The target is a DUF4440 domain-containing protein from Actinomycetes.

Target sequence: MSEAENEIVEQHRLIEALLRGEATEESLAAFAGVLTPRFEIWMPDGEVGRRADVVDGIARSAGSDPGLRITIDAVRVVAADIATVVATYDEHHARPDGATSRRSTAVFVRDPDARHGLLWEHLHETWRPDPA

Starting nanobody, numbered sequentially along the chain: EVQLVESGGGLVQPGGSLRLSCAASGFFKYFLNMGWFRQAPGQEREFVALIRRETGKTDYSDSARGRFTISRDNAKNTVYLQMNSLKPEDTGVYFCAAVKRGSTDYLAGVAYWGQGTQVTVSS

This is the structural model for those sequences.
């Protein structure tokens, strides 16, 4: 698995655990610790979240979705150099009352002190149409 | 921080209509459902309507179904409640709310409340 795939999978494992109510103080710190100070997420509906919004939002949502499962697939590094990695991936959310999917582009900056050598600089999410 | 600001409340005669608006600001990634609740004097807040931000799918209380319509304007980040055929028993304070995704008990899943807008239905 690529460094990008490892980081994408691990971050979503942390998100899943937090939303399922399996959060610890260490879990939230690990989630937040790989976001750069400049981190932004662009949501499928056009909302923009900055690092503080994202960390506050997930902290306040801890335990809110106990039936949630998140799976990641179709990870592809589309550009990389000595400083930067850009990857795309699919993110699937399943719960007892339904499922949704996103297709995303993530921009990482390299940092050898990060758990997988990558920090999240930007994330752009779109809805993936349900294939049926 | 999510902020919700309601408007459109007022006094109306039985059988009349009102349209409530809720302007939402802030980050919603983990709070993807928006809803309306109401509170009559001496009662607890009760669910009225919900719209799922991801799908647009709606849900209504029994008392609202057929008379009230929840909708969303994505461009304005605004949620509406169109209330038709109003009855005196619809009188109360109506609250916009951001509801945690995955909630099956909508009231228990509210993360953010608006300040409320008064609706009074009387002759």

All structures, and all effects of mutations on binding, are computed rather than measured.

## Design 1: Glu54→Phe

Relative to the starting nanobody, which serves as the first template, Glu54→Phe in CDR2 weakens the predicted interaction. The glutamate forms a salt bridge with target Arg102, hydrogen-bonds to Thr100 and rests against Trp127. Phenylalanine can supply neither charge nor hydrogen bonding, a likely cause of the decline, although the variant cannot be placed reliably on the target.

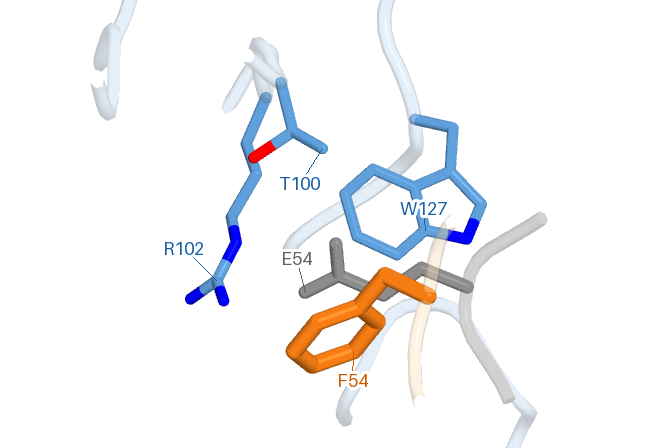
Glu54→Phe, with the old side chain in gray, the new one in orange, and target Thr100, Arg102 and Trp127 in blue. Throughout, dashed lines are the polar contacts of just the one model drawn; the discussion ignores those that don't recur across predictions.

## Design 2: Lys29→Phe

The Lys29→Phe variant is expected to bind on par with the template. This CDR1 lysine has no persistent partner, while phenylalanine makes a backbone hydrogen bond to target Glu47 that needs no aromatic ring. The binder shifts, and its Phe28 replaces Phe27 against target Met43. Gains and losses may cancel, and the mutation is not kept.

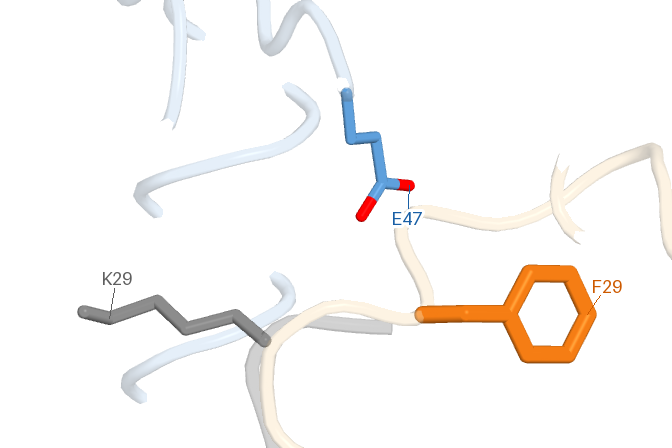
Lys29→Phe beside target Glu47, with the old binder superimposed on the new pose.

## Design 3: Arg53→Ser

In this model, Arg53→Ser appears to leave binding no better or worse. Serine gives up the CDR2 salt bridge to target Asp45 and finds no steady replacement, while the binder again moves to engage Phe28. The bridge seems dispensable, or is offset by the rearrangement. The template is unchanged.

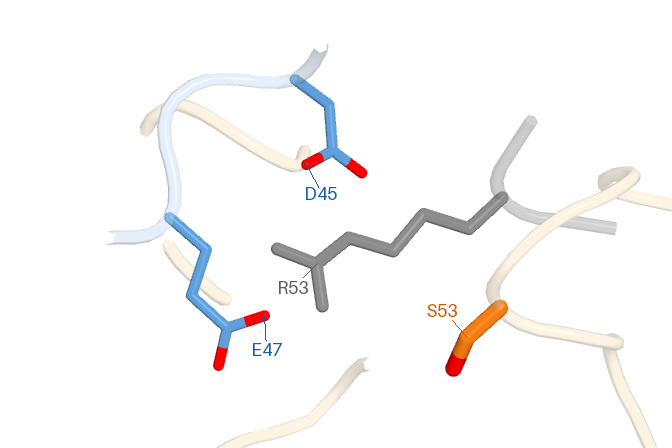
Arg53→Ser with target Asp45 and Glu47.

## Design 4: Tyr112→Trp

Tyr112→Trp in CDR3 makes the predicted interaction neither stronger nor weaker than the template's. Tyrosine lies against target Arg60 and hydrogen-bonds to it, whereas tryptophan only grazes that residue. The contact appears to contribute little, and tyrosine stays.

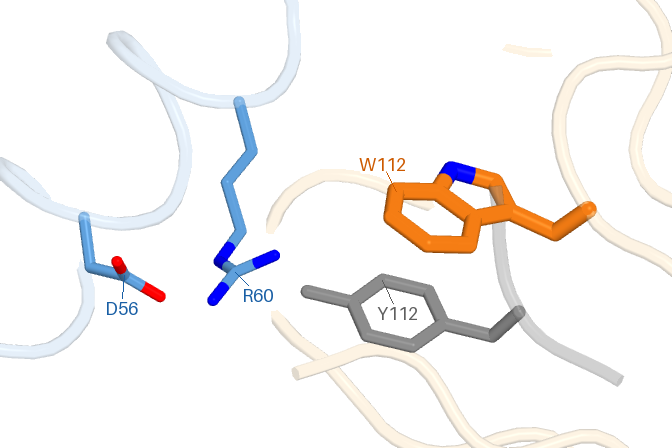
Tyr112→Trp near target Asp56 and Arg60.

## Design 5: Phe27→Leu

The Phe27→Leu variant is predicted to bind more weakly than the template. In CDR1, Phe27 covers a target patch formed by Ile41, Met43, Val48, Gly49, Asp53 and Val54. The variant's placement is uncertain, but leucine, though hydrophobic, plausibly covers this largely nonpolar surface less well than a broad, flat ring. Phenylalanine is retained.

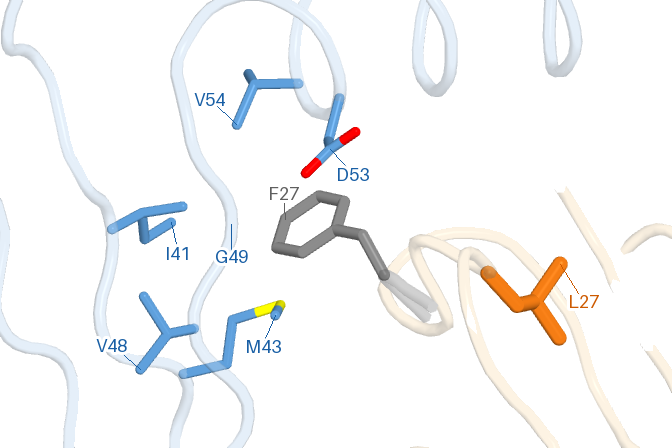
Phe27→Leu with target Ile41, Met43, Val48, Gly49, Asp53 and Val54.

## Design 6: Arg101→Gln

As modelled, Arg101→Gln leaves the nanobody better at binding the target. The CDR3 arginine holds its positive charge close to target Arg95. Neutral glutamine instead nestles against target Asp65 and Arg95 and hydrogen-bonds to both, while its backbone bonds to that of Ser64. Exchanging repulsion for polar pairing probably accounts for the gain.

Elsewhere, binder Phe27 trades target Ile41 for Gly57, binder Phe31 reaches target Ile58, and framework Asn77 loses its hydrogen bond to target Glu47. This design becomes the template.

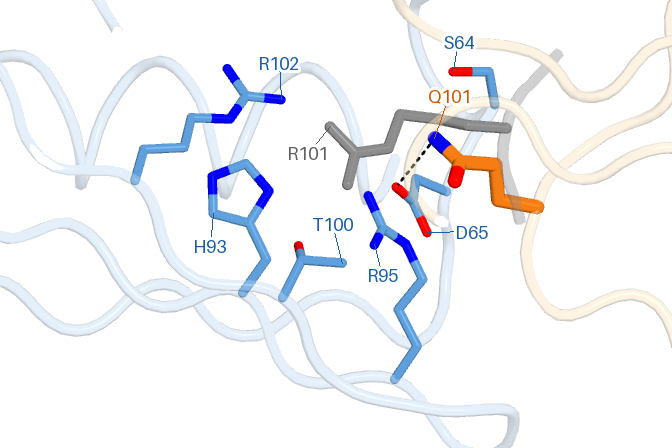
Arg101→Gln among target residues including Ser64, Asp65 and Arg95.

## Design 7: Phe27→Arg

Relative to the new template, Phe27→Arg makes the computed interaction far weaker, and it is set aside. The ring sits against target Gly49, Asp53, Val54 and Gly57, and no dependable pose emerges with arginine. Despite the nearby aspartate, the site seems to prefer an aromatic surface to a flexible, charged chain that is costly to remove from water.

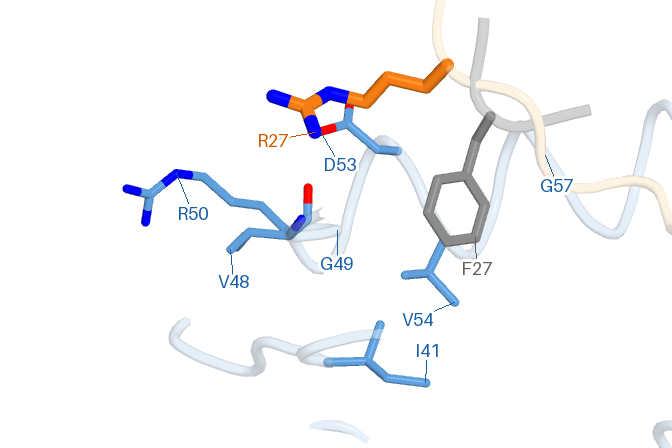
Phe27→Arg overlaid on the earlier design's pose, with target residues including Gly49, Asp53, Val54 and Gly57.

## Design 8: Leu32→Tyr

The Leu32→Tyr variant is expected to bind far more strongly than the template. Leucine in CDR1 contacts target Ser64, whereas tyrosine merely brushes Arg60 and Ser61. The binder repositions: its Phe28 settles against target Met43, Glu47 and Val48, and its Phe27 leaves target Asp53, Val54 and Gly57. The tyrosine's own sparse contacts do not explain so large a gain. Tyr32 is carried forward with Gln101.

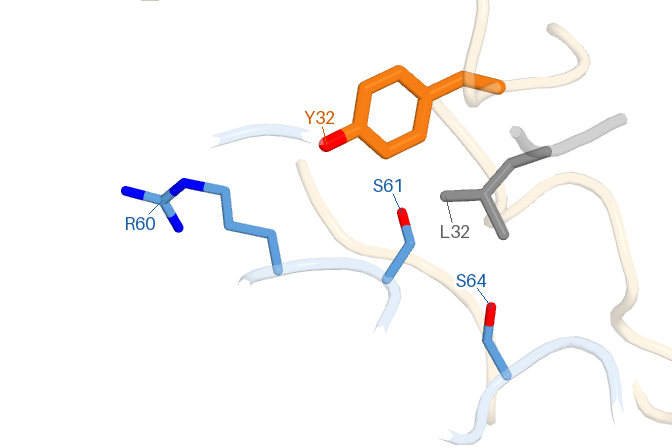
Leu32→Tyr with target Arg60, Ser61 and Ser64.

## Design 9: Phe31→Thr

In this model, Phe31→Thr appears to leave the nanobody far worse at binding. The CDR1 phenylalanine lies on a target helix at Gly57 and Ile58, where glycine's lack of a side chain can let a ring approach closely. The smaller, polar threonine only skims target Ser61, and binder Phe28 loses its hold as the pose changes. New contacts through binder Tyr32 and Gln101 apparently cannot compensate, so Phe31 stays.

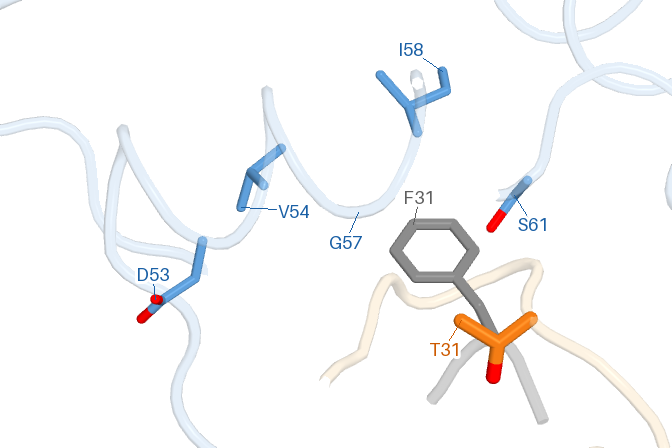
Phe31→Thr with target residues including Gly57, Ile58 and Ser61.

## Design 10: Tyr112→Glu

Compared with the template, Tyr112→Glu leaves the predicted interaction about as strong. Glutamate could in principle pair with target Arg60, but it loses the tyrosine's hydrogen bond and packing there and forms no lasting contact. The binder shifts to put Phe27 in place of Phe28 at target Met43. Position 112 again seems tolerant, and the template stands.

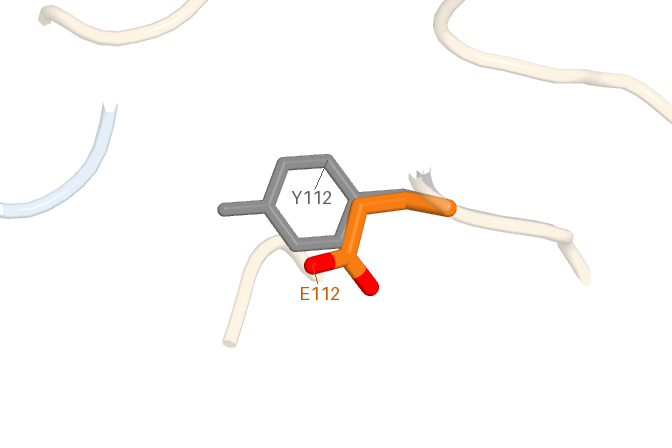
Tyr112→Glu, with the old binder superimposed on the new pose and no target residue near enough to draw.

## Design 11: Tyr30→Asn

The Tyr30→Asn variant is predicted to bind more strongly than the template. This CDR1 tyrosine touches target Met43 and Arg102, hydrogen-bonding to Arg102 and, through its backbone, to Glu47. Asparagine lets go of Arg102 but stays against Met43 and hydrogen-bonds to Glu47.

Binder Phe28 withdraws as Phe27 moves onto target Ile41, Met43 and Glu47. A compact polar residue may let the loop seat more favorably. Asn30 joins Tyr32 and Gln101 in the template.

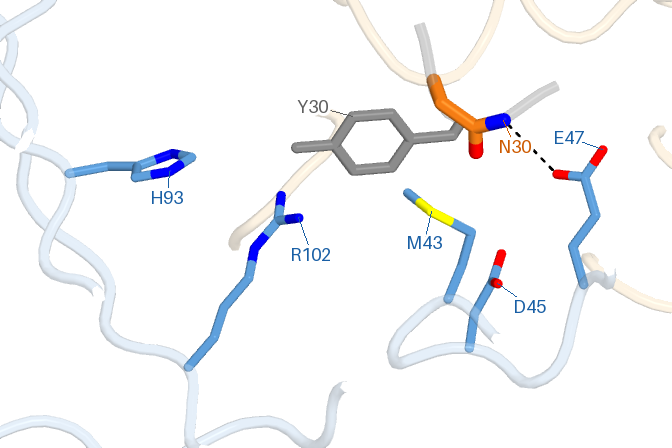
Tyr30→Asn with target residues including Met43, Glu47 and Arg102.

## Design 12: Gln101→Lys

As modelled, Gln101→Lys leaves the nanobody worse at binding. Lysine preserves the backbone bond with target Ser64 and still lies against Asp65 and Arg95, but it loses the hydrogen bond to Asp65 and brings positive charge back beside Arg95. Binder Glu54 also loses its hydrogen bond to target His93. Repulsion is a likely cause, and the mutation is dropped.

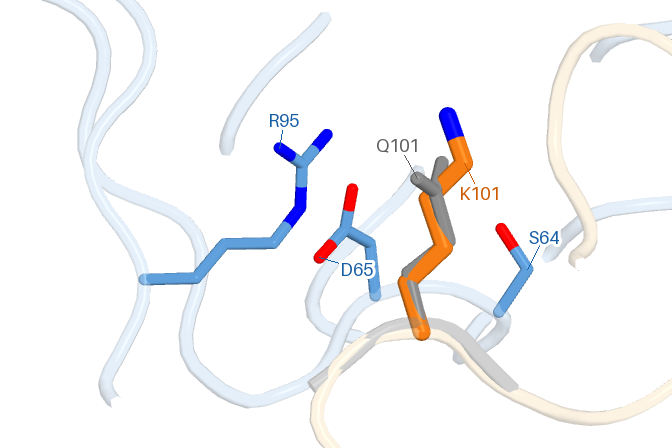
Gln101→Lys with target Ser64, Asp65 and Arg95.

## Design 13: Gln101→Arg

Relative to the template, the reversion Gln101→Arg weakens the computed interaction. Arginine keeps the backbone bond with target Ser64 and even forms a salt bridge with Asp65, yet it too sits near Arg95, and binder Glu54 again loses its bond to target His93. The neighboring like charge seems to cost more than the bridge returns. Glutamine is retained.

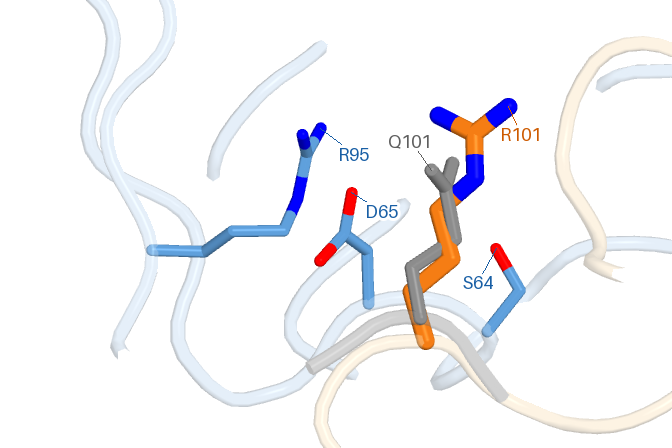
Gln101→Arg with target Ser64, Asp65 and Arg95.

## Design 14: Glu54→Arg

The Glu54→Arg variant is expected to bind far more weakly than the template. By now the glutamate forms salt bridges with target Arg95 and Arg102, hydrogen-bonds to His93 and Thr100, and contacts Trp127. The variant has no trustworthy pose, but reversing the charge presumably turns attraction to these arginines into repulsion. The mutation is not kept.

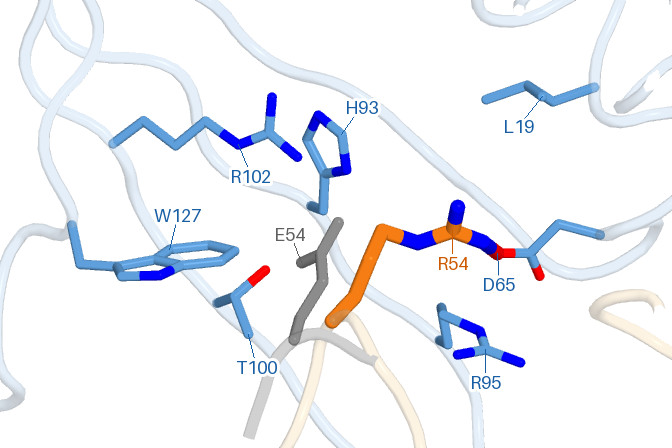
Glu54→Arg with target residues including His93, Arg95, Thr100, Arg102 and Trp127.

## Design 15: Glu54→Asp

In this model, Glu54→Asp appears to make binding no better or worse. The shorter acid loses the hydrogen bonds to target His93 and Thr100, but still pairs with Arg95 and Arg102 and rests against Thr100 and Trp127. Together with the phenylalanine and arginine variants, this suggests that negative charge matters more than exact reach. The template keeps glutamate.

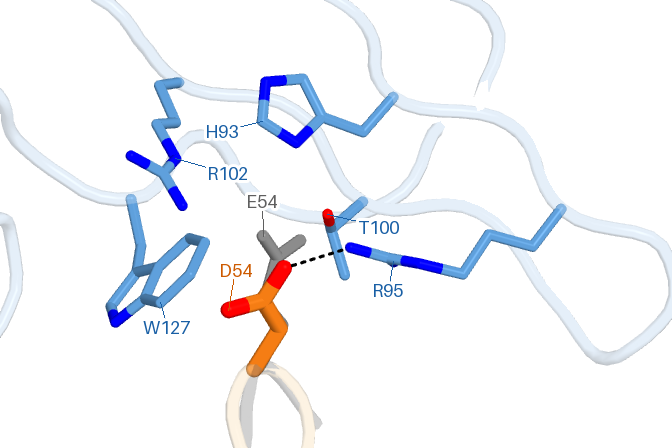
Glu54→Asp with target His93, Arg95, Thr100, Arg102 and Trp127.

## Design 16: Gly102→Tyr

Gly102→Tyr makes the predicted interaction far weaker than the template's. The CDR3 glycine has only glancing contact with target Arg95 and Asp97. Tyrosine lies against target Ser64 instead, in an altered pose that takes binder Phe27 off target Ile41, Met43 and Glu47 and brings in binder Phe28. The loop may need glycine's small size or backbone freedom, and glycine stays.

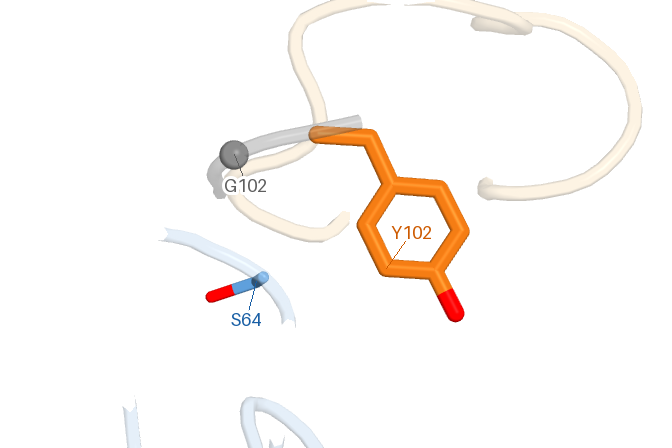
Gly102→Tyr beside target Ser64, with the old binder superimposed on the new pose.

## Design 17: Gly102→Lys

The Gly102→Lys variant is predicted to bind far more weakly than the template. Lysine reaches target Gly63 and Ser64, away from the glycine's light contacts, and the binder shifts. Its Phe27, Asn30 and Phe31 lose interactions with target Gly57, Glu47 and Leu19, respectively, although other CDR1 contacts form. That both a ring and a flexible chain fare poorly suggests little room for bulk here. The mutation is not adopted.

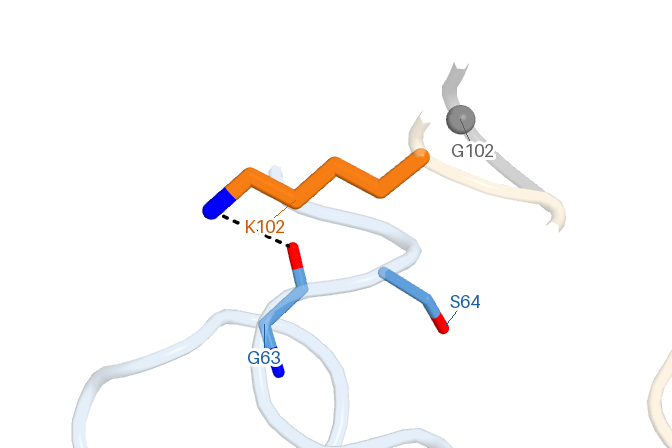
Gly102→Lys beside target Gly63 and Ser64, with the old binder superimposed on the new pose.

## Final design

The best design overall is design 11, which carries Tyr30→Asn/Leu32→Tyr/Arg101→Gln. It is predicted to bind far better than the starting nanobody, and its interface is modelled with confidence.

Final sequence: EVQLVESGGGLVQPGGSLRLSCAASGFFKNFYNMGWFRQAPGQEREFVALIRRETGKTDYSDSARGRFTISRDNAKNTVYLQMNSLKPEDTGVYFCAAVKQGSTDYLAGVAYWGQGTQVTVSS

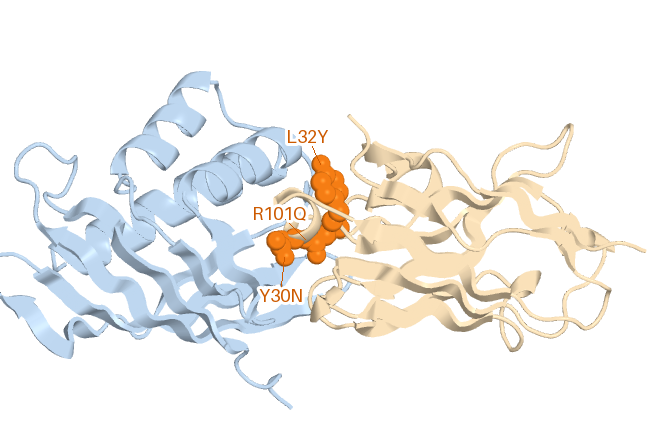
The final complex, with the target in pale blue, the binder in pale orange and side chains that differ from the start as orange spheres.

## What the target wants from a binder

The predictions favor an aromatic CDR1. Binder Phe27 spans the target patch around Ile41, Met43 and Val54, while binder Phe31 meets target Leu19, Gly57, Ile58 and Ser61. Tyrosine is preferred to leucine at position 32, and in the final complex it lies along target Ser61 and Ser64 and hydrogen-bonds to the backbone of Arg60. At position 30, the smaller asparagine, bonded to target Glu47, is favored over tyrosine.

Around target Arg95 and Arg102, the predictions favor an acid at binder position 54, a neutral hydrogen-bonding glutamine at 101 and glycine at 102. Binder positions 29, 53 and 112 tolerate the substitutions tried, without benefit. The changes to avoid, by these predictions, are replacing the rings at 27 or 31, removing the negative charge at 54, placing a positive charge at 101 and adding bulk at 102.